Refining a minibinder against a STAS/SEC14 domain protein

The starting design is a helical minibinder of 84 residues, modelled against loops and helices of a STAS/SEC14 domain-containing protein from Bacteroidota. Every structure and change in binding here is a prediction, not a measurement.

Target sequence: MVKAFYKDEYATIELDESIPCIKLTLNGVPRYSEHYNFVQMKRLELMRQEIRNYPKLHMLTDSRTAGPVLDEDVAYFRGHVMPEMEKAGVRYLAIVMPSSKFTQLTIREMIDEATIMKVQFFDSIRDARHWLRKMTLL

Starting design: MRDRDGRISDDDLRDAYDAFADYYLASLRHDAGEIDDATFERAKEREEDVYDDRAREYLDELRRRGFVLREREIRAYIEERLRR

Here is the predicted structure of the unmutated complex.
């Protein structure tokens, strides 16, 4: 893999074939209205394209350099993104957390407990990758 | 040092929202190349220090009192604060 599927100053989306998972890396905060929505839909686009190529395909969000998540983005993720992830076949989502306790809390609020997806939070990218690889090998 | 004796004072709550708003704005400006790493890290560290293990408590109280975590309202709050 030489190039990201999508990249701007806020977000990078790429396929990590070694796990496999669709990886979203976030830096700072969205730059414009609905930028968050656009990025989440782009990640789903790659998931939908690649799911047929892997018996199991996961998602990873690297939020270590992410800023706080606002109410409108929490609502969009819970109300639209998570349901679409389930429909696309996502079963495991790893989230690598930033150091800010407040930002961590806003990230946790995005998770709808009614989903069949298992979402797990990590302090390191290595632990997140390890967990997803275990889910692949089950 | 903030000690919670059953409730959050109005001043503590405003300090918490200020720290959040400042960090949010610093994130935008840093991402845009408008402020340096040191300035950004100071805003991040201050927000972390203010919220620390009380983040849930502060967020719940902010919402109960009608503070919203929306970009438009955050920017309006910061602009109004600067006018004082």
């Amino acid at each position: 893999m030489v190039k990201a599927f999508y990249k701007d100053e806020y977000a990078t989306i790429e396929l990590d074939e070694s796990i496999p998972c669709i990886k979203l890396t976030l830096n700072g905060v969205p730059r414009y209205s609905e930028h968050y929505n656009f990025v989440q839909m782009k990640r789903l686009e790659l998931m939908r394209q690649e799911i047929r190529n892997y018996p199991k395909l996961h998602m990873l969000t690297d939020s270590r350099t992410a800023g706080p998540v606002l109410d409108e983005d929490v609502a969009y993720f819970r109300g639209h993104v998570m349901p679409e992830m389930e429909k696309a076949g996502v079963r495991y989502l790893a989230i690598v957390m930033p150091s800010s306790k407040f930002t961590q809390l806003t990230i946790r609020e995005m998770i709808d407990e009614a989903t069949i997806m298992k979402v797990q939070f990590f302090d390191s990218i290595r632990d997140a990758r390890h967990w997803l690889r275990k889910m692949t090998l089950l | 040092m903030r000690d919670r004796d059953g409730r959050i004072s109005d001043d503590d709550l405003r300090d918490a929202y200020d720290a959040f708003a400042d960090y949010y704005l610093a994130s935008l400006r840093h991402d845009a190349g408008e402020i340096d790493d040191a300035t950004f890290e100071r805003a991040k560290e201050r927000e972390e220090d203010v919220y620390d293990d009380r983040a849930r408590e502060y967020l719940d109280e902010l919402r109960r009192r009608g503070f919203v975590l929306r970009e438009r309202e955050i920017r309006a709050y910061i602009e109004e604060r600067l006018r004082r």

Residues belong to the binder unless marked as the target's. In helix 1, Phe20, Tyr23, Tyr24, Ser27 and Leu28 cover the target's Val29, Pro68 and Leu70. Tyr51 in helix 2 and Leu59 in helix 3 meet target Phe102, while Leu69, in the loop before helix 4, pairs its backbone with that of target Asp71. Each variant is made from the best design so far, the incumbent, and compared with it.

What do Lys44Tyr, Asp53Gln and Leu69His do? Computed binding goes down sharply, and the binder cannot be placed reliably. Lys44 and Asp53 only graze the target, so suspicion falls on putting polar histidine where leucine meets target Phe102.

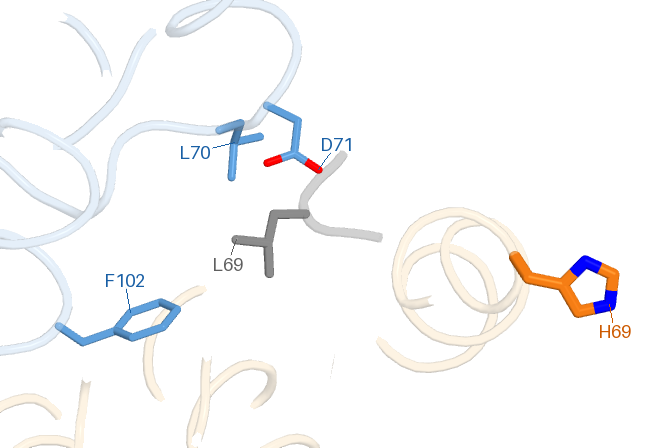
Leu69His overlaid on the earlier pose, with the old side chain gray, the new one orange, and target Leu70, Asp71 and Phe102 blue. Here and below, any dashes link polar atoms that lie close in one sampled model; only those that persist from model to model count as bonds in the text.

How do Leu28Gly, Glu47Lys and Arg70Leu fare? Predicted binding is far weaker, with no dependable complex. Glycine removes a side chain covering target Val29, lysine reverses a charge beside target Ser100, and leucine removes a positive charge near target Glu72. Any could contribute.

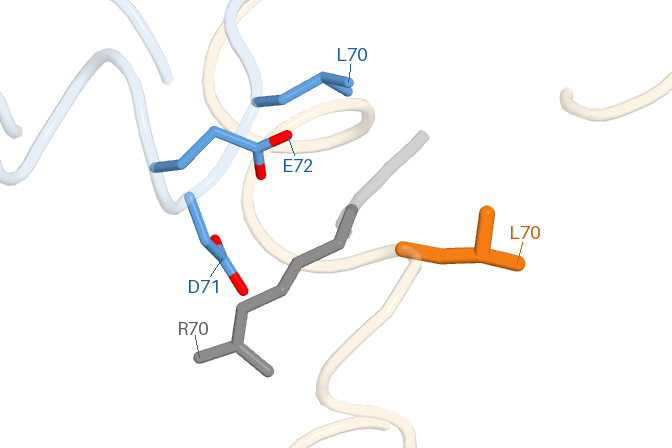
Arg70Leu overlaid on the earlier pose, near target Asp71 and Glu72.

What about Lys44His, Ala55Leu and Val68Met? The variant is far inferior by the score, and its placement is uncertain. Ala55 in helix 3 lies against target Lys101 and Phe102, where leucine may be too bulky.

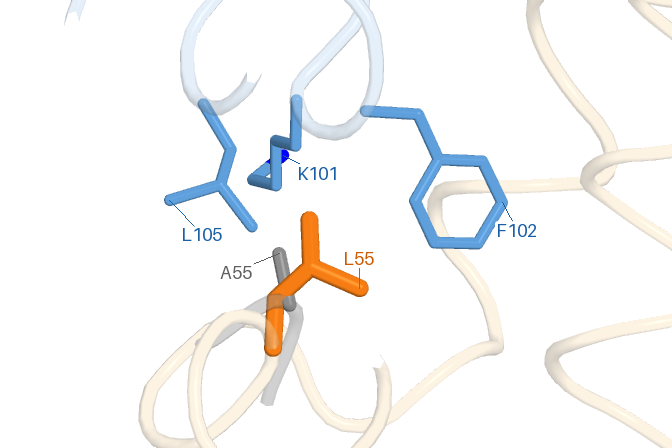
Ala55Leu beside target Lys101, Phe102 and Leu105.

What follows from Phe20Met, Glu47Phe and Arg70Asn? Computed binding drops steeply, leaving no trustworthy arrangement. Phe20 spans target Pro68 and Phe102, and flexible methionine may replace its ring poorly. The side chain that hydrogen-bonds to target Ser100 also goes.

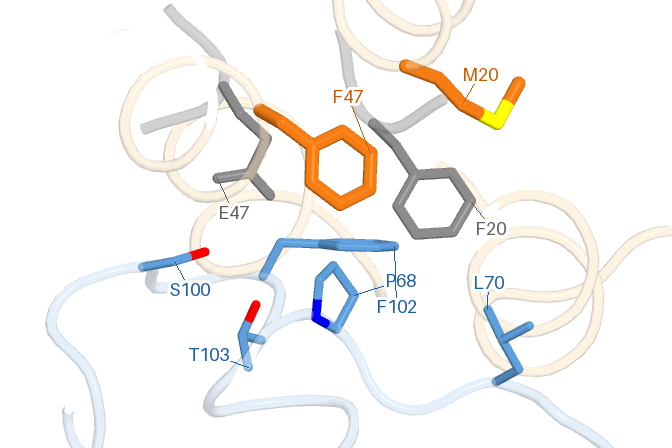
Glu47Phe and Phe20Met overlaid on the earlier pose, with target Pro68, Ser100 and Phe102.

How do Glu47Met, Leu69Thr and Glu71Arg compare? Predicted binding is stronger, and all three carry forward. Met47 trades the hydrogen bond to target Ser100 for nonpolar contact with target Phe102. Thr69 leaves that ring but keeps the backbone pairing and adds hydrogen bonds to target Asp71. Arg71 in helix 4 rests on target Leu70 and forms salt bridges with target Glu72 and Asp73, an acidic stretch the glutamate hardly reached. These gains plausibly outweigh lost contacts with target Ser99 and Lys101, though no substitution can be credited alone.

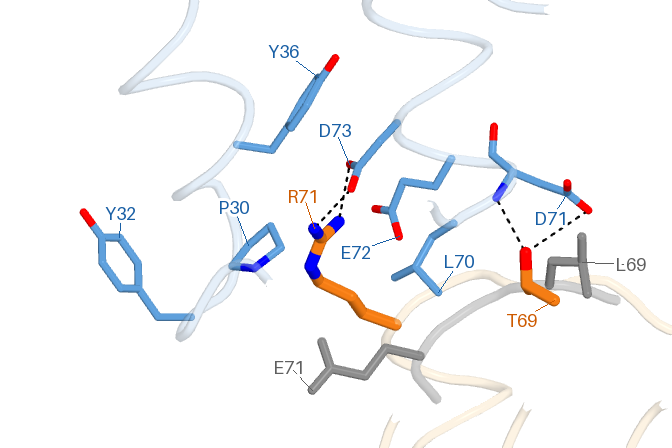
Leu69Thr and Glu71Arg with target Leu70, Asp71, Glu72 and Asp73.

What happens with Asp31Leu, Glu48Arg and Leu59Ala? Computed binding falls far below the new incumbent's, and no clear pose emerges. Asp31 forms a salt bridge with target Arg31, Glu48 hydrogen-bonds to target Ser100 and Lys101, and Leu59 touches target Phe102 and Leu105. Disturbing all three may be too much.

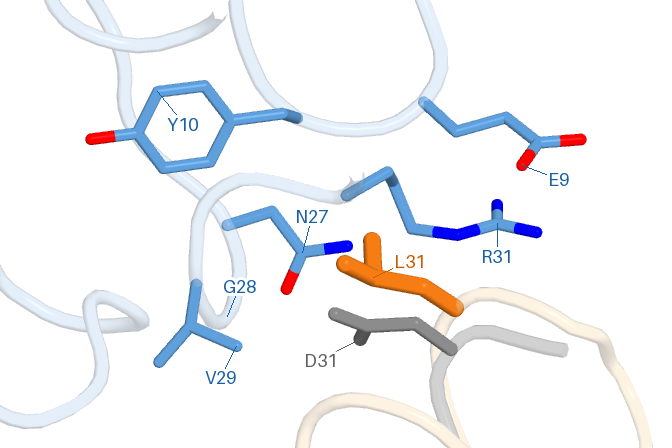
Asp31Leu near target Glu9, Val29 and Arg31.

And Thr69Tyr, Arg70Met and Arg71Trp? Predicted binding is much weaker, with the docking unresolved. Both positive charges facing target Glu72 disappear, as does the small hydroxyl side chain at target Asp71. Bulky neutral groups probably suit this acidic stretch poorly.

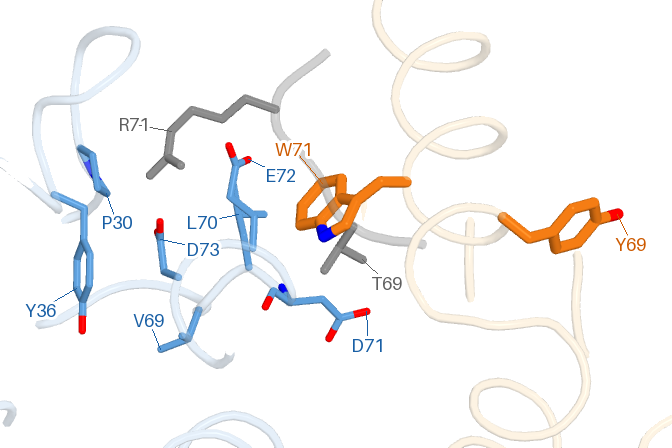
Arg71Trp and Thr69Tyr overlaid on the earlier pose, with target Asp71, Glu72 and Asp73.

What is the effect of Phe20Val, Tyr24Val and Thr69Glu? The variant is greatly inferior by the score and lacks a reliable pose. Valines probably cannot cover target Pro68 and Leu70 as the rings do, and glutamate may repel target Asp71.

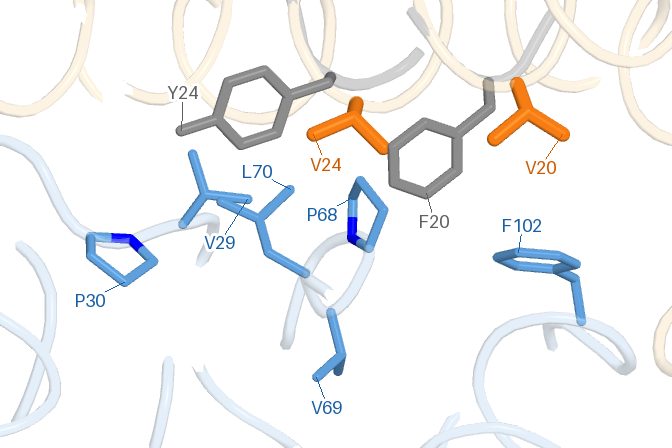
Tyr24Val and Phe20Val overlaid on the earlier pose, with target Val29, Pro68 and Leu70.

Where do Phe20Gly, Tyr23Phe and Arg56Leu lead? Computed binding goes down heavily, and the geometry is uncertain. Position 23 keeps a ring and Arg56 only brushes target Leu105, so the likeliest cost is deleting the side chain between target Pro68, Leu70 and Phe102.

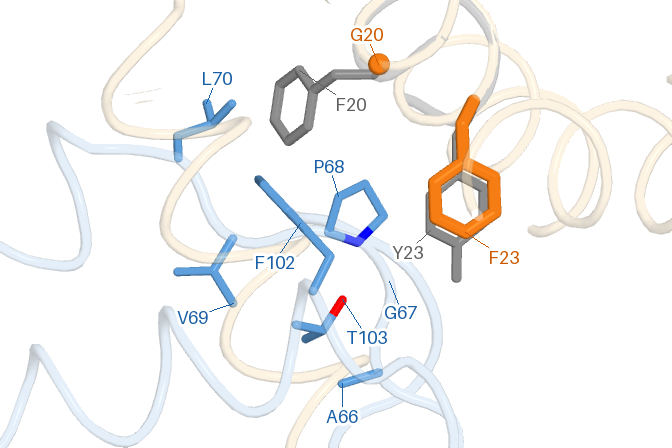
Phe20Gly and Tyr23Phe overlaid on the earlier pose, with target Pro68, Leu70 and Phe102.

What comes of Tyr23Met, Tyr24Met and Arg71Ile? Predicted binding is far weaker, without a convincing complex. Both tyrosines lie against target Pro68, and aromatic faces generally suit proline. Losing them along with Arg71's salt bridges may explain the fall.

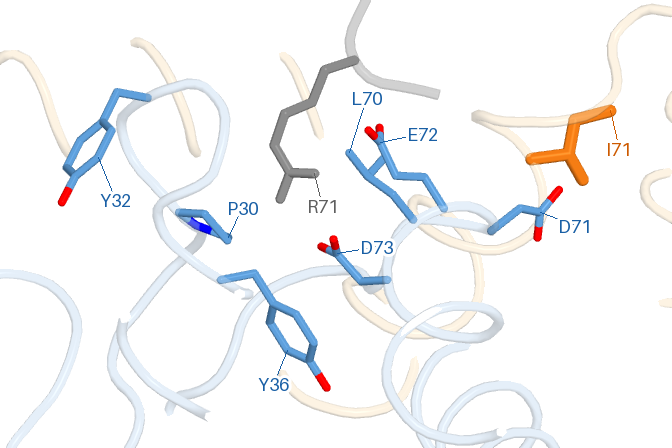
Arg71Ile overlaid on the earlier pose, with target Leu70, Glu72 and Asp73.

How does the design respond to Ala32Leu, Tyr51Leu and Arg63Glu? It is far inferior by the score, with no settled placement. Arg63 in helix 3 bridges target Asp71 and Glu109, so glutamate probably turns attraction into repulsion. The tyrosine ring against target Phe102 is also lost.

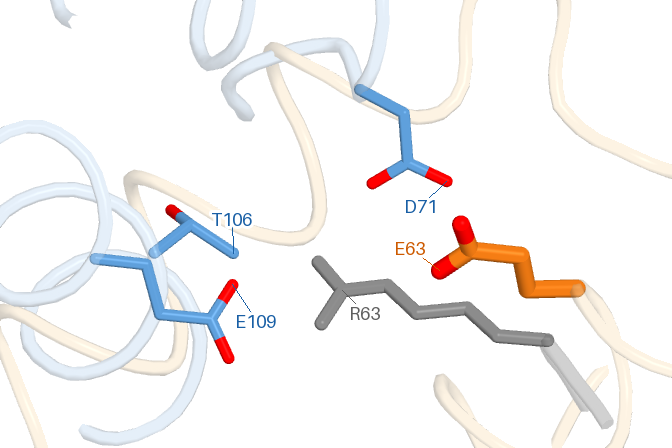
Arg63Glu overlaid on the earlier pose, with target Asp71 and Glu109.

What about Arg2Thr, Asp52Gly and Leu62Met? Computed binding goes up, making this the incumbent. None of these positions, two in loops and one in helix 3, touches the target steadily before or after. Glu48 gains packing against target Lys101, but the contacts do not clearly explain the improvement.

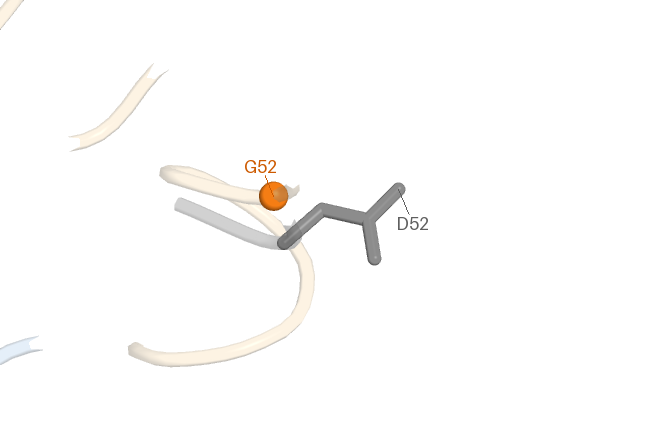
Asp52Gly, with no target residue close enough to draw.

What do Met47Phe, Tyr51Phe and Arg72Tyr do? Predicted binding is much weaker. Both phenylalanines still meet target Phe102, and position 72 loses only a marginal contact. Elsewhere, Tyr24 leaves target Pro68 and Asp31 loses its hydrogen bond to target Val29, suggesting a shifted fit, though this hardly explains so large a drop.

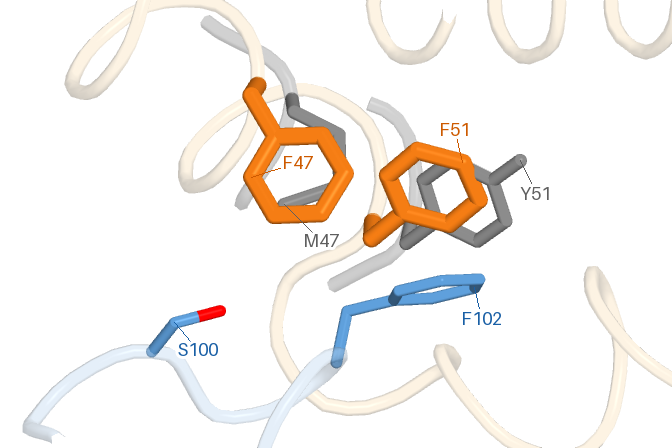
Met47Phe and Tyr51Phe beside target Ser100 and Phe102.

How do Phe20Tyr, Ser27Asn and Ile74Val fare? Computed binding goes down sharply. Tyr20 keeps the ring's contacts and adds a hydrogen bond to the backbone of target Val69, Asn27 stays on target Val29, and Val74 meets target Leu70. However, Asp31 and Glu48 lose hydrogen bonds to the target's backbone, so local gains may come at the expense of the wider fit.

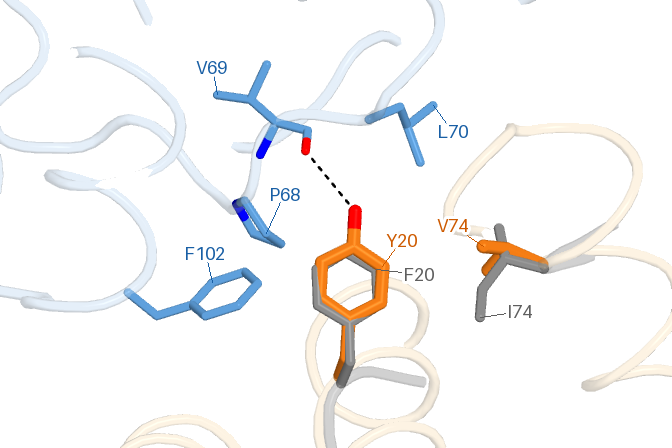
Phe20Tyr and Ile74Val with target Pro68, Val69, Leu70 and Phe102.

What if Phe20Tyr comes with Asp31Ala and Val50Ile? The variant is inferior by the score. Tyr20 packs as phenylalanine does, Ile50 makes no steady contact, and Ala31 touches target Asn27 but gives up the salt bridge to target Arg31. Both Tyr20 variants lose ground, hinting that a hydroxyl is unwelcome in this nonpolar patch.

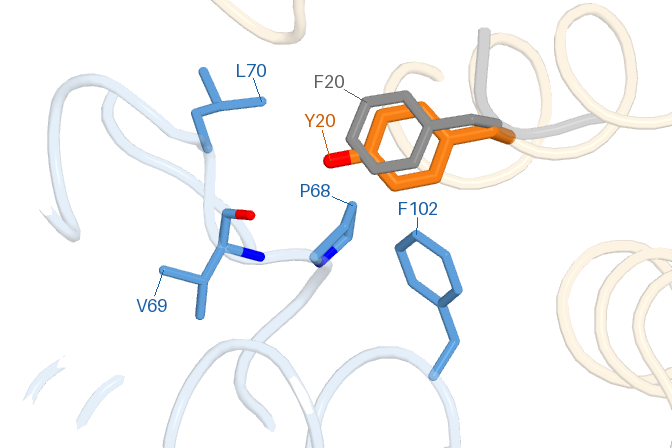
Phe20Tyr with target Pro68, Leu70 and Phe102.

What results from Glu48Asp, Tyr51Arg and Arg63Trp? Predicted binding is far weaker, and the binder's position is in doubt. Tryptophan cannot form Arg63's salt bridges, and arginine puts a charge beside target Phe102. Both seem likely costs, while the shorter Asp48 may not reach its partners.

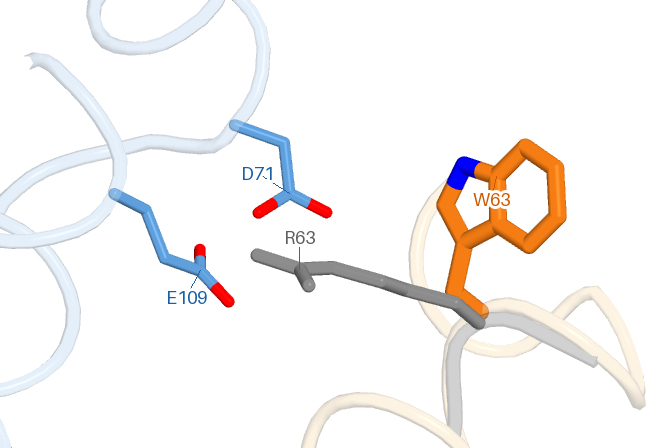
Arg63Trp overlaid on the earlier pose, with target Asp71 and Glu109.

And Leu28Met, Asp31Asn and Thr69Lys? Computed binding goes down. Met28 still covers target Val29, while Asn31 exchanges its links to target Val29 and Arg31 for a hydrogen bond to the backbone of target Glu9. Lys69 keeps the backbone pairing and forms a salt bridge with target Asp71, apparently too little to offset the polar contacts lost at positions 31 and 69.

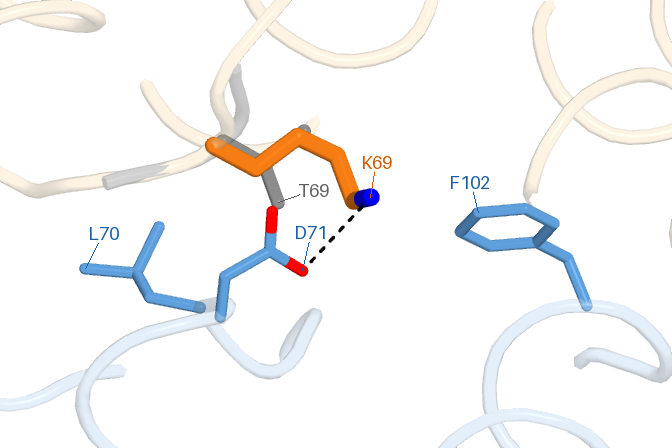
Thr69Lys with target Leu70, Asp71 and Phe102.

How do Ser27Asn, Asp31Ala and Glu48Val compare? Predicted binding is about unchanged, so the incumbent stays. Asn27 adds contact with target Gly67, while Ala31 and Val48 give up the acids' polar bonds. Either those bonds matter less than they appear to, or new packing, including Leu59 on target Leu105, compensates.

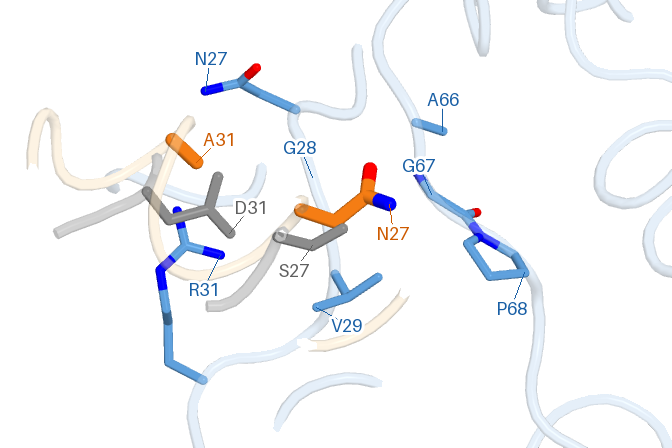
Ser27Asn and Asp31Ala with target Val29, Arg31 and Gly67.

What happens with Ser27Tyr, Glu48Leu and Arg71Ser? The variant is roughly level by the score and is not kept. Tyr27 spreads from target Val29 onto target Gly28, Gly67 and Pro68, while Leu48 loses glutamate's hydrogen bonds. Ser71 loses the salt bridges but touches target Tyr32 and keeps its backbone bond to target Glu72. Broader packing may balance the polar losses.

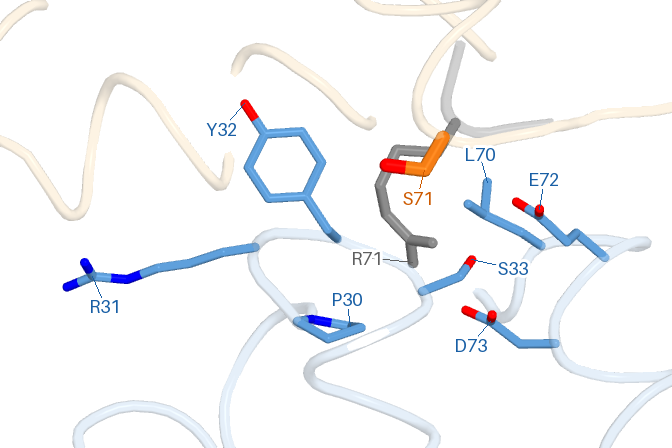
Arg71Ser with target Tyr32, Glu72 and Asp73.

The best design overall carries Arg2Thr, Glu47Met, Asp52Gly, Leu62Met, Leu69Thr and Glu71Arg. Its predicted binding is stronger than the starting design's, and its interface is modelled with confidence.

Final design: MTDRDGRISDDDLRDAYDAFADYYLASLRHDAGEIDDATFERAKERMEDVYGDRAREYLDEMRRRGFVTRRREIRAYIEERLRR

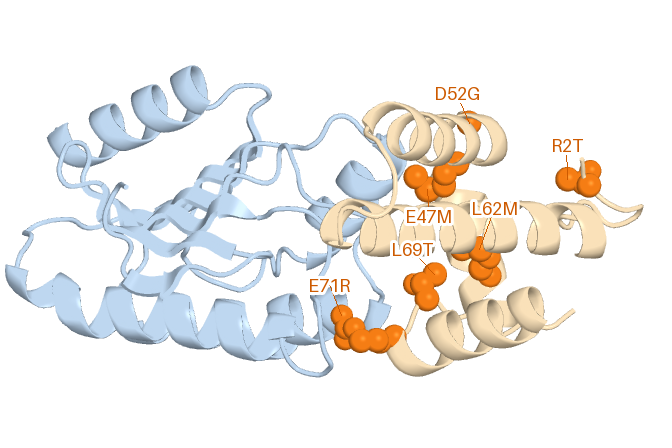
The final complex, with the target pale blue, the binder pale orange and side chains that differ from the start as orange spheres.

What does this target want from a binder? Substitutions always came in groups, so single-position preferences are inferences. The predictions favor phenylalanine at 20 and tyrosines at 23 and 24 over the target's Val29, Pro68 and Leu70 patch, with Met47, Tyr51 and Leu59 around target Phe102. They also favor Arg63 between target Asp71 and Glu109, a small hydrogen-bonding threonine at 69, and Arg71 beside target Glu72 and Asp73.

Position 27 can accept larger side chains, and in those variants Asp31, Glu48 or Arg71 can be replaced at little predicted cost. The predictions disfavor stripping the rings from helix 1, adding a hydroxyl at 20, replacing Tyr51 or Arg63, and presenting acids or bulky neutral groups to the target's acidic stretch.